# Replacements in a minibinder against a DUF5063 domain-containing protein

The target was a bacterial DUF5063 domain-containing protein. Its site comprised an acidic loop, a short stretch of strand and helices bearing acidic, aromatic and aliphatic side chains.

Target sequence: MNRSQAIAAAEHFLATVWGEKLPSDEALLSALDRLVAAYHETPHGDATDAEIDAPRQDGPSLYKQVAERFPAYGYYPVADPTKSLDDALMTADAIDDLADLTLDMREVLWFAENVSIDDAHFAFRLHHFHWGQHARELAIFLCGRLWG

Starting 88-residue minibinder: GDELLEELEDEFARRVDAYGDGSPESIYLAFLELLEARLRNSRHYNLWVNAAYRTYLYIRDKAKDNPSKGVRIFKRILAKFVREFKRD

Here is the predicted structure of the unmutated complex.
């Protein structure tokens, strides 16, 4: 099977989060670091011309599943470093971070298995503006839990 | 379940149809109008505007003569609207 860093990182992330045992904070942080590193090594890819869409996923149901699996996770403060200090503070949600990342990585793998590696790379990079922010914010939260 | 996402997809399609020419620019502007109408108060609004512009560049360069592909690519990111909208 032809493999890429993006596909390997996505598979590892999903196995880490959804495996039989709950991951430690450090294992989850490591999986997130693999995703963001893989992004920088991933070609731009190309979307198929065919009228093929990934299956819709039930976001609200997934959010509930993540919340049940990670009961110690929830809201945490983040800052938008591009804003003034007076306006920077915001709220993030580790449950939402994991749900959004799960949706995106499942889509990436769906394209890899059902369409092409080029479409999987395209999907991985297309959504990075959003999953990349989630991954990096969650990683800092996990650092705080581990060493803060 | 996904009534909001279907509503957004239908609204996007109507906005694209209103331009009528299927050009990458028209698809992009239709998407920006949807962002302004539905997500202008999101604290992540700039991320969405920037993502839309990068997507426009892709469809201009790679899907210029395939409007349905351009629309499908923009639709791939509409699911994020639902999650972002619910959090705001």
């Amino acid at each position: 099977m032809n493999r890429s860093q993006a596909i390997a990182a996505a598979e590892h992330f999903l196995a880490t989060v959804w495996g039989e045992k709950l991951p430690s904070d450090e294992a989850l942080l490591s999986a997130l670091d693999r995703l963001v590193a893989a992004y920088h090594e991933t070609p731009h890819g190309d979307a198929t011309d065919a009228e093929i869409d990934a299956p819709r996923q039930d976001g609200p149901s997934l959010y509930k599943q993540v919340a049940e699996r990670f009961p110690a996770y929830g809201y945490y403060p983040v800052a938008d470093p591009t804003k003034s200090l007076d306006d920077a503070l915001m709220t993030a949600d580790a449950i939402d971070d994991l749900a959004d990342l799960t949706l995106d990585m499942r889509e990436v793998l769906w394209f890899a298995e059902n369409v092409s590696i080029d479409d999987a790379h395209f999907a991985f990079r297309l959504h990075h503006f959003h999953w990349g922010q989630h991954a990096r914010e969650l990683a800092i939260f996990l650092c705080g839990r581990l060493w803060g | 379940g996904d009534e909001l996402l279907e509503e957004l997809e239908d609204e996007f399609a109507r906005r694209v149809d209103a331009y009528g020419d299927g050009s990458p620019e028209s698809i992009y502007l239709a998407f920006l109008e949807l962002l302004e109408a539905r997500l202008r108060n999101s604290r992540h609004y700039n991320l969405w505007v920037n993502a839309a512009y990068r997507t426009y560049l892709y469809i201009r360069d790679k899907a210029k003569d395939n409007p349905s592909k351009g629309v499908r690519i923009f639709k791939r990111i509409l699911a994020k609207f639902v999650r972002e909208f619910k959090r705001d």

The binder's fourth helix lay along the site, with Lys69 and Arg72 at the target loop, Ile73, Arg76 and Ile77 around target Phe122 and Leu126, and Lys80, Arg83 and Arg87 opposite target aspartates. All structures and outcomes were computed, and none came from an experiment. Each candidate was built on and compared with the incumbent, the best design so far.

## R43H + I73D

The R43H + I73D change was predicted to hurt binding severely. Binder Arg43 had rested on target Met90, and binder Ile73 on target Ala47 and Phe122. No reliable complex emerged, possibly because aspartate put a charge against nonpolar surface.

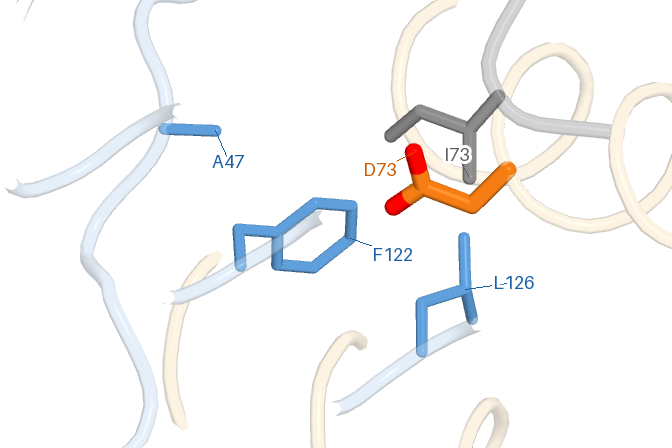
Binder I73D is shown with the old side chain in gray, the new in orange, and target Ala47, Phe122 and Leu126 in blue. The close-ups each come from a single predicted structure, whose polar contacts are dashed; the text counts only contacts that most of the models share.

## Y58W + N66R

The Y58W + N66R mutant was expected to bind far less avidly than the incumbent. Binder Trp58 still met target Phe122 but lacked the tyrosine's hydrogen bonds to target Asp46 and the Ala47 backbone. A new salt bridge from binder Arg66 to target Asp49 apparently could not compensate.

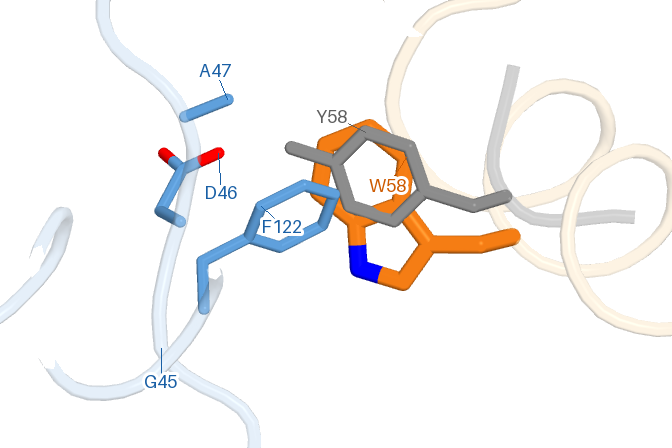
Binder Y58W is shown with target Asp46, Ala47 and Phe122.

## A13E + R76W

The predicted binding call for A13E + R76W was a gain, and this candidate became the incumbent. Binder Trp76 exchanged the arginine's salt bridge to target Asp119 for a hydrogen bond to Asp53, while retaining target Phe111, Phe122 and Leu126. An indole plausibly suited this hydrophobic patch. Binder position 13 made no lasting contact before or after, although its contribution was not isolated.

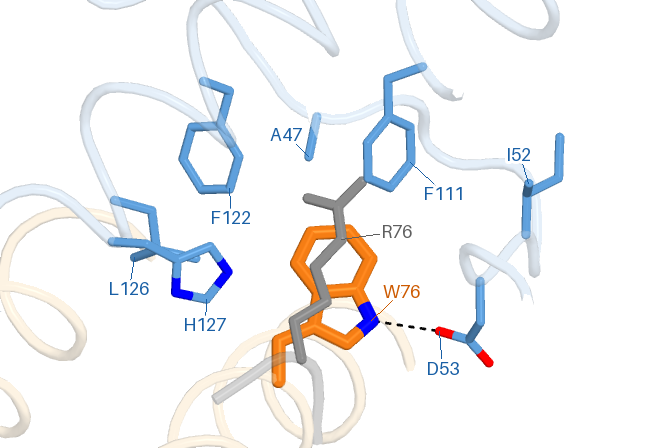
Binder R76W is shown with target Asp53, Phe111, Phe122 and Leu126.

## L47Y + R72Y

For the L47Y + R72Y variant, predicted binding was far weaker than the incumbent's. Binder Leu47 had lain against target Phe129, while binder Arg72 had paired with target Glu51 and hydrogen-bonded to the loop backbone. Tyrosine probably could not reproduce that network, but the complex was too uncertain to interpret.

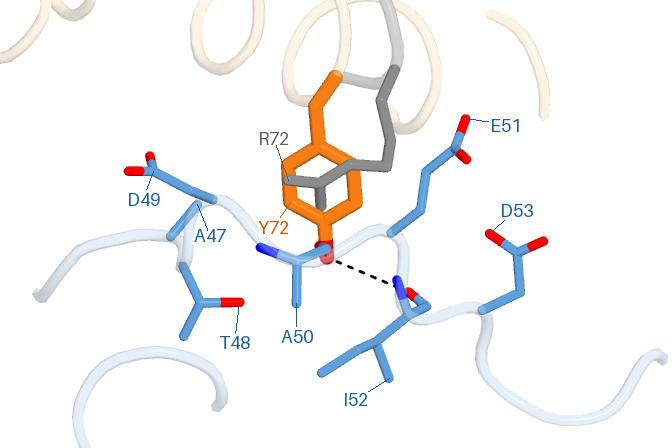
Binder R72Y is shown with the target loop from Ala47 to Asp53.

## K69E + R83M

As a result of K69E + R83M, predicted affinity decreased sharply. Binder Lys69 had formed salt bridges with target Asp46 and Asp49, and binder Arg83 with target Asp100 and Asp104. Reversing one charge and removing the other probably suited these acidic patches poorly, though the binder could not be placed reliably.

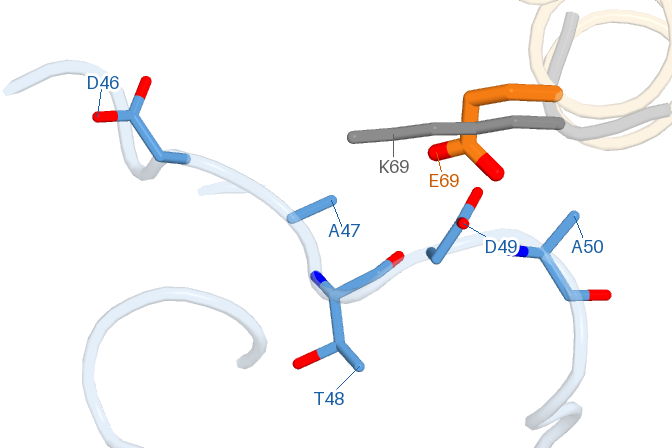
Binder K69E is shown with target Asp46, Ala47 and Asp49.

## R72Y + I77E

In the modelled complex, R72Y + I77E bound much less favorably than the incumbent. Binder Tyr72 kept a backbone hydrogen bond to target Ile52 but lost those to Thr48 and Ala50, along with the Glu51 salt bridge. Binder Glu77 gave up target Leu126 and set a presumably unwelcome charge against Phe129.

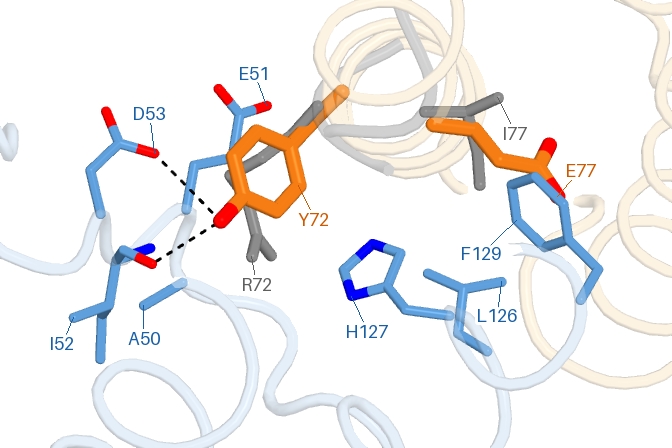
Binder R72Y + I77E is shown with target Glu51, Ile52, Leu126 and Phe129.

## R72K + I77F + K80L

The R72K + I77F + K80L change was computed to hurt binding greatly. Binder Lys72 paired with target Asp53 but made no backbone hydrogen bonds, suggesting that charge alone could not replace the guanidinium group. Binder Phe77 kept the isoleucine's partners, whereas binder Leu80 forfeited salt bridges to target Asp104 and Glu107.

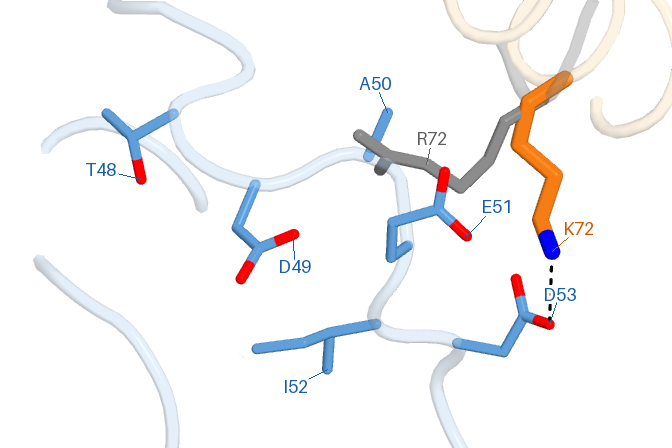
Binder R72K is shown with the target loop from Thr48 to Asp53.

## H44L + K69N + W76I

The H44L + K69N + W76I mutant was expected to bind much less avidly than the incumbent. Binder Leu44 left target Met90, and binder Asn69 offered target Asp49 only a hydrogen bond. Binder Ile76 reached only target Leu126, probably being too small to span the patch.

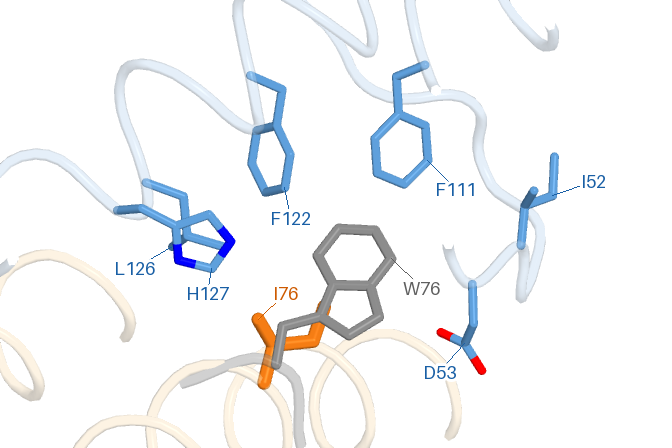
Binder W76I is shown with target Asp53, Phe111, Phe122 and Leu126.

## L47M + S68F + I77R

The predicted binding call for L47M + S68F + I77R was a large loss. Binder Met47 stayed on target Phe129, but target Glu51 lost its hydrogen bond to binder position 68 and its salt bridge to binder Arg72. Binder Arg77 added a hydrogen bond to the target Leu126 backbone, perhaps at the cost of burying charge.

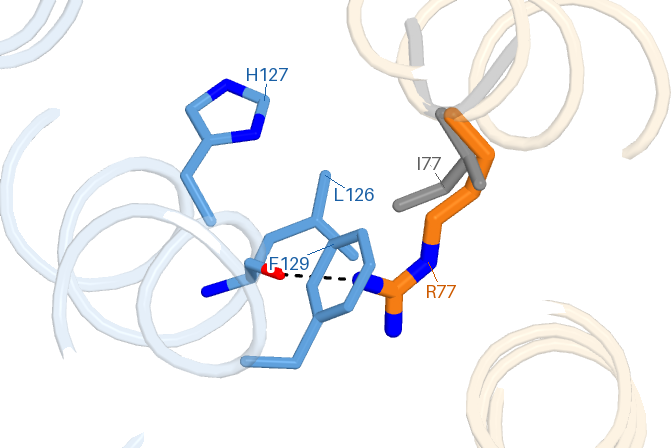
Binder I77R is shown with target Leu126, His127 and Phe129.

## E9Y + W76R

For the E9Y + W76R variant, computed binding was weaker than the incumbent's. Binder Tyr9 only grazed target Arg56, formerly a salt-bridge partner. Binder Arg76 regained target Asp119 but lost Asp53. This fitted a preference for tryptophan, although either replacement could have been responsible.

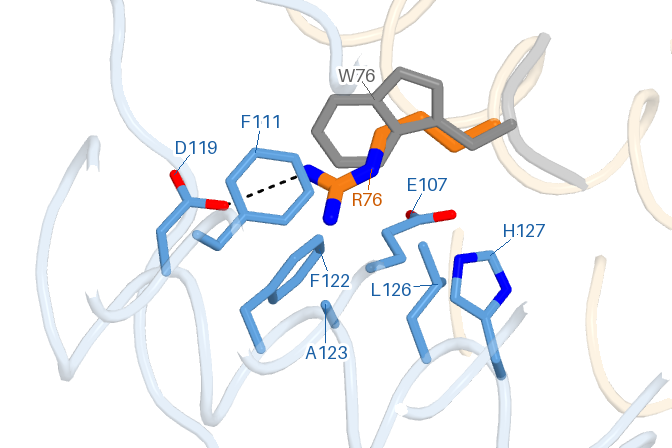
Binder W76R is shown with target Phe111, Asp119, Phe122 and Leu126.

## R43I + K69L

As a result of R43I + K69L, predicted affinity fell steeply. Binder Ile43 preserved the contact with target Met90. Binder Leu69 still touched target Ala47, but its missing backbone hydrogen bond and salt bridges to the acidic loop offered the likelier explanation.

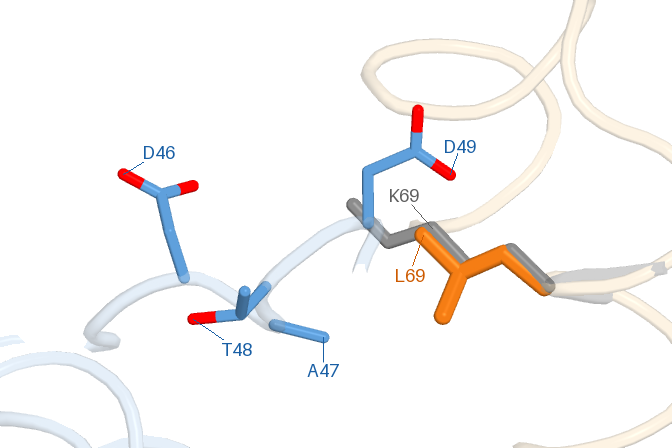
Binder K69L is shown with target Asp46, Ala47 and Asp49.

## W48Y + E84D + R87K

In the modelled complex, W48Y + E84D + R87K bound more favorably than the incumbent and succeeded it. Binder Tyr48 kept target Phe129 but released His130, and binder Lys87 preserved salt bridges to target Asp96 and Asp100. Binder Asp84 lost hydrogen bonds to target His130 and His134 but withdrew from Asp96. Reduced repulsion may have helped, though the contacts did not clearly explain the gain.

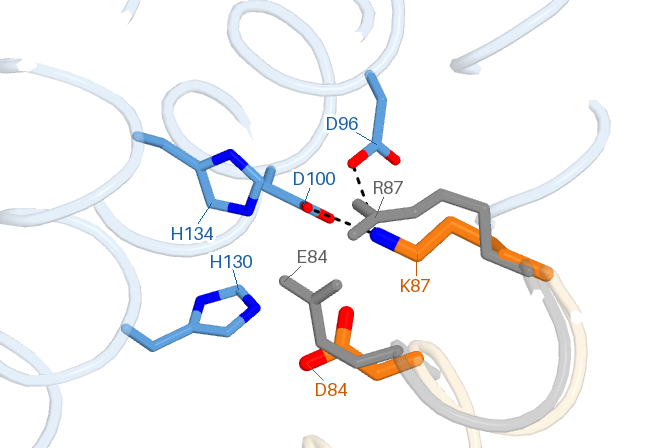
Binder E84D + R87K is shown with target Asp96, Asp100, His130 and His134.

## Y58V + I73Y

The Y58V + I73Y change was predicted to hurt binding badly. Both binder positions still met target Phe122, and binder Tyr73 also reached target Ala47. Binder Val58, like tryptophan before it, lacked the hydrogen bonds to the target loop, suggesting a role for the original hydroxyl.

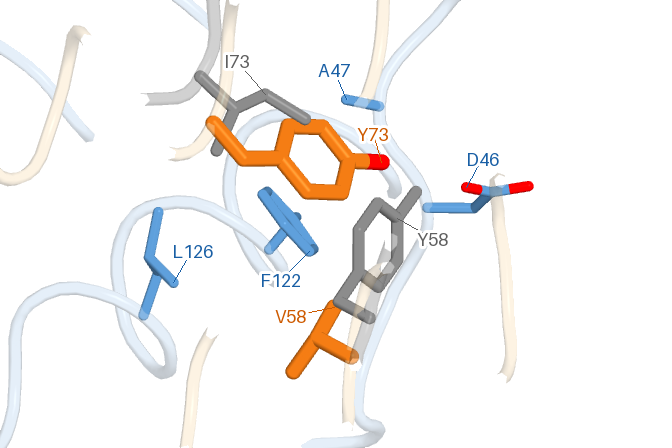
Binder Y58V + I73Y is shown with target Asp46, Ala47, Phe122 and Leu126.

## R72V + K80Y

The R72V + K80Y mutant was expected to bind far less avidly than the incumbent. Binder Val72 touched only target Ala50. Binder Tyr80 traded its salt bridge for hydrogen bonds to target Asp104 and His127 and broader packing, apparently too little to offset the lost loop network.

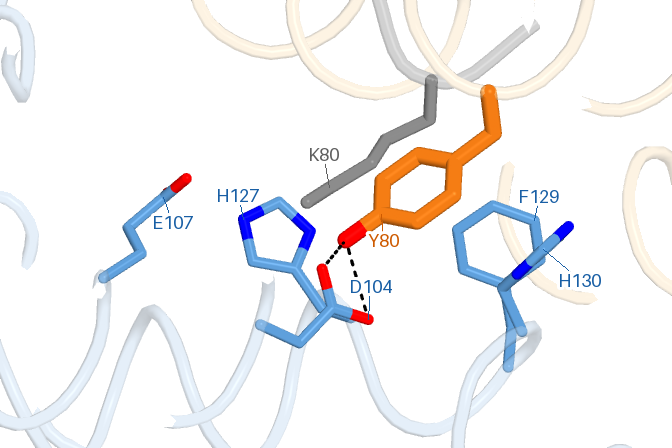
Binder K80Y is shown with target Asp104, His127, Phe129 and His130.

## F81I + D84E

The predicted binding call for F81I + D84E was a gain, and both replacements were carried forward. Binder Ile81 settled against target Phe129, whereas phenylalanine had made no stable contact. Restored binder Glu84 recovered hydrogen bonds to target His130 and His134, despite lying near Asp96 and Asp100. Either replacement may have contributed.

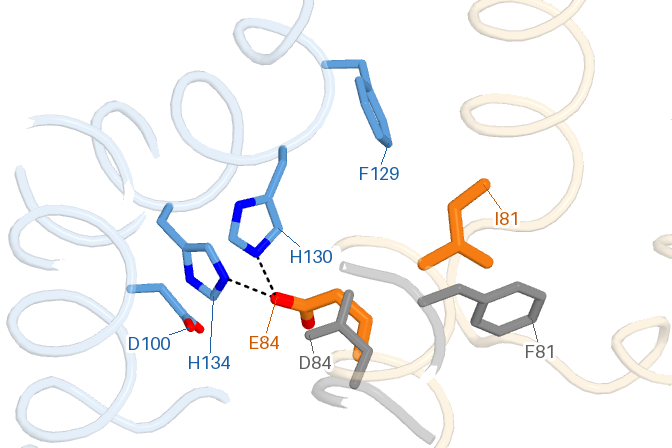
Binder F81I + D84E is shown with target Asp100, Phe129, His130 and His134.

## G20E + L47R

For the G20E + L47R variant, predicted binding was on par with that of the incumbent, which was retained. Binder position 20 still lacked a steady partner. Binder Arg47 maintained packing against target Phe129, presumably through its aliphatic stem, and hydrogen-bonded to target Gln133 without evident benefit.

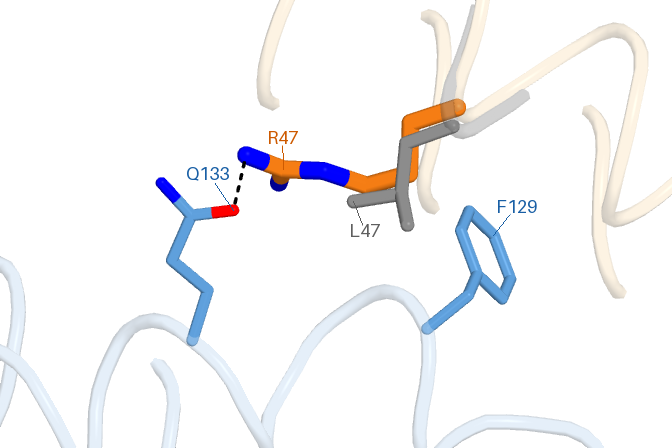
Binder L47R is shown with target Phe129 and Gln133.

## Y48L + A51V + K69R

As a result of Y48L + A51V + K69R, predicted affinity decreased greatly. Binder Arg69 formed salt bridges to target Asp46 and Asp49, and binder Leu48 and Val51 remained on target Phe129. Binder Ile81 lost that ring, hinting at crowding, but the contacts left the size of the loss unexplained.

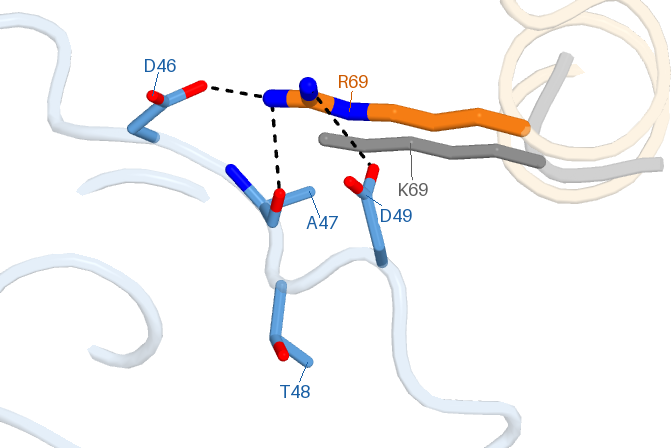
Binder K69R is shown with target Asp46, Ala47 and Asp49.

## Final design and the target's preferences

The best design came from the F81I + D84E candidate and was predicted to bind far better than the start, from which it differed by A13E + W48Y + R76W + F81I + R87K.

Final sequence: GDELLEELEDEFERRVDAYGDGSPESIYLAFLELLEARLRNSRHYNLYVNAAYRTYLYIRDKAKDNPSKGVRIFKWILAKIVREFKKD

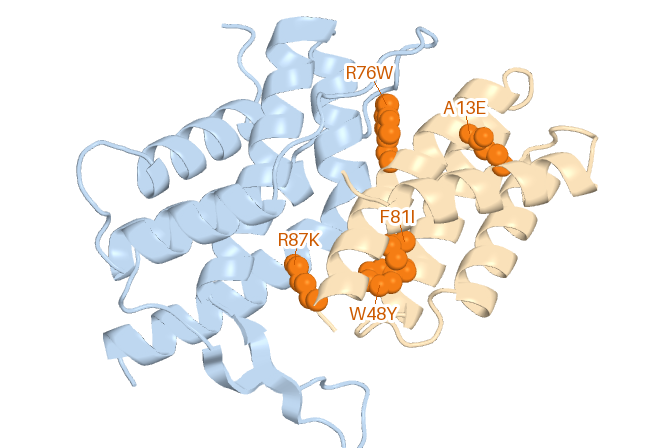
The final complex is shown with the target in pale blue, the binder in pale orange and side chains differing from the start as orange spheres.

Because replacements always came in groups, preferences at single positions remained inferences. At the target's acidic loop, the predictions favored side chains able to hydrogen-bond to its backbone as well as its carboxylates, namely binder Tyr58, Lys69 and Arg72. Across target Phe111, Phe122, Leu126 and Phe129, they favored a large aromatic at binder position 76, isoleucines at 73, 77 and 81, and an aromatic at 48. Basic residues at binder positions 80, 83 and 87 complemented the target's helical acids, while binder Glu84 reached target His130 and His134.

The predictions argued against charges at binder positions 73 and 77, a small side chain at 76, and loss of the hydroxyl at 58 or 68. Every candidate altering binder Lys69 or Arg72 fared far worse in the models, even when the positive charge was kept.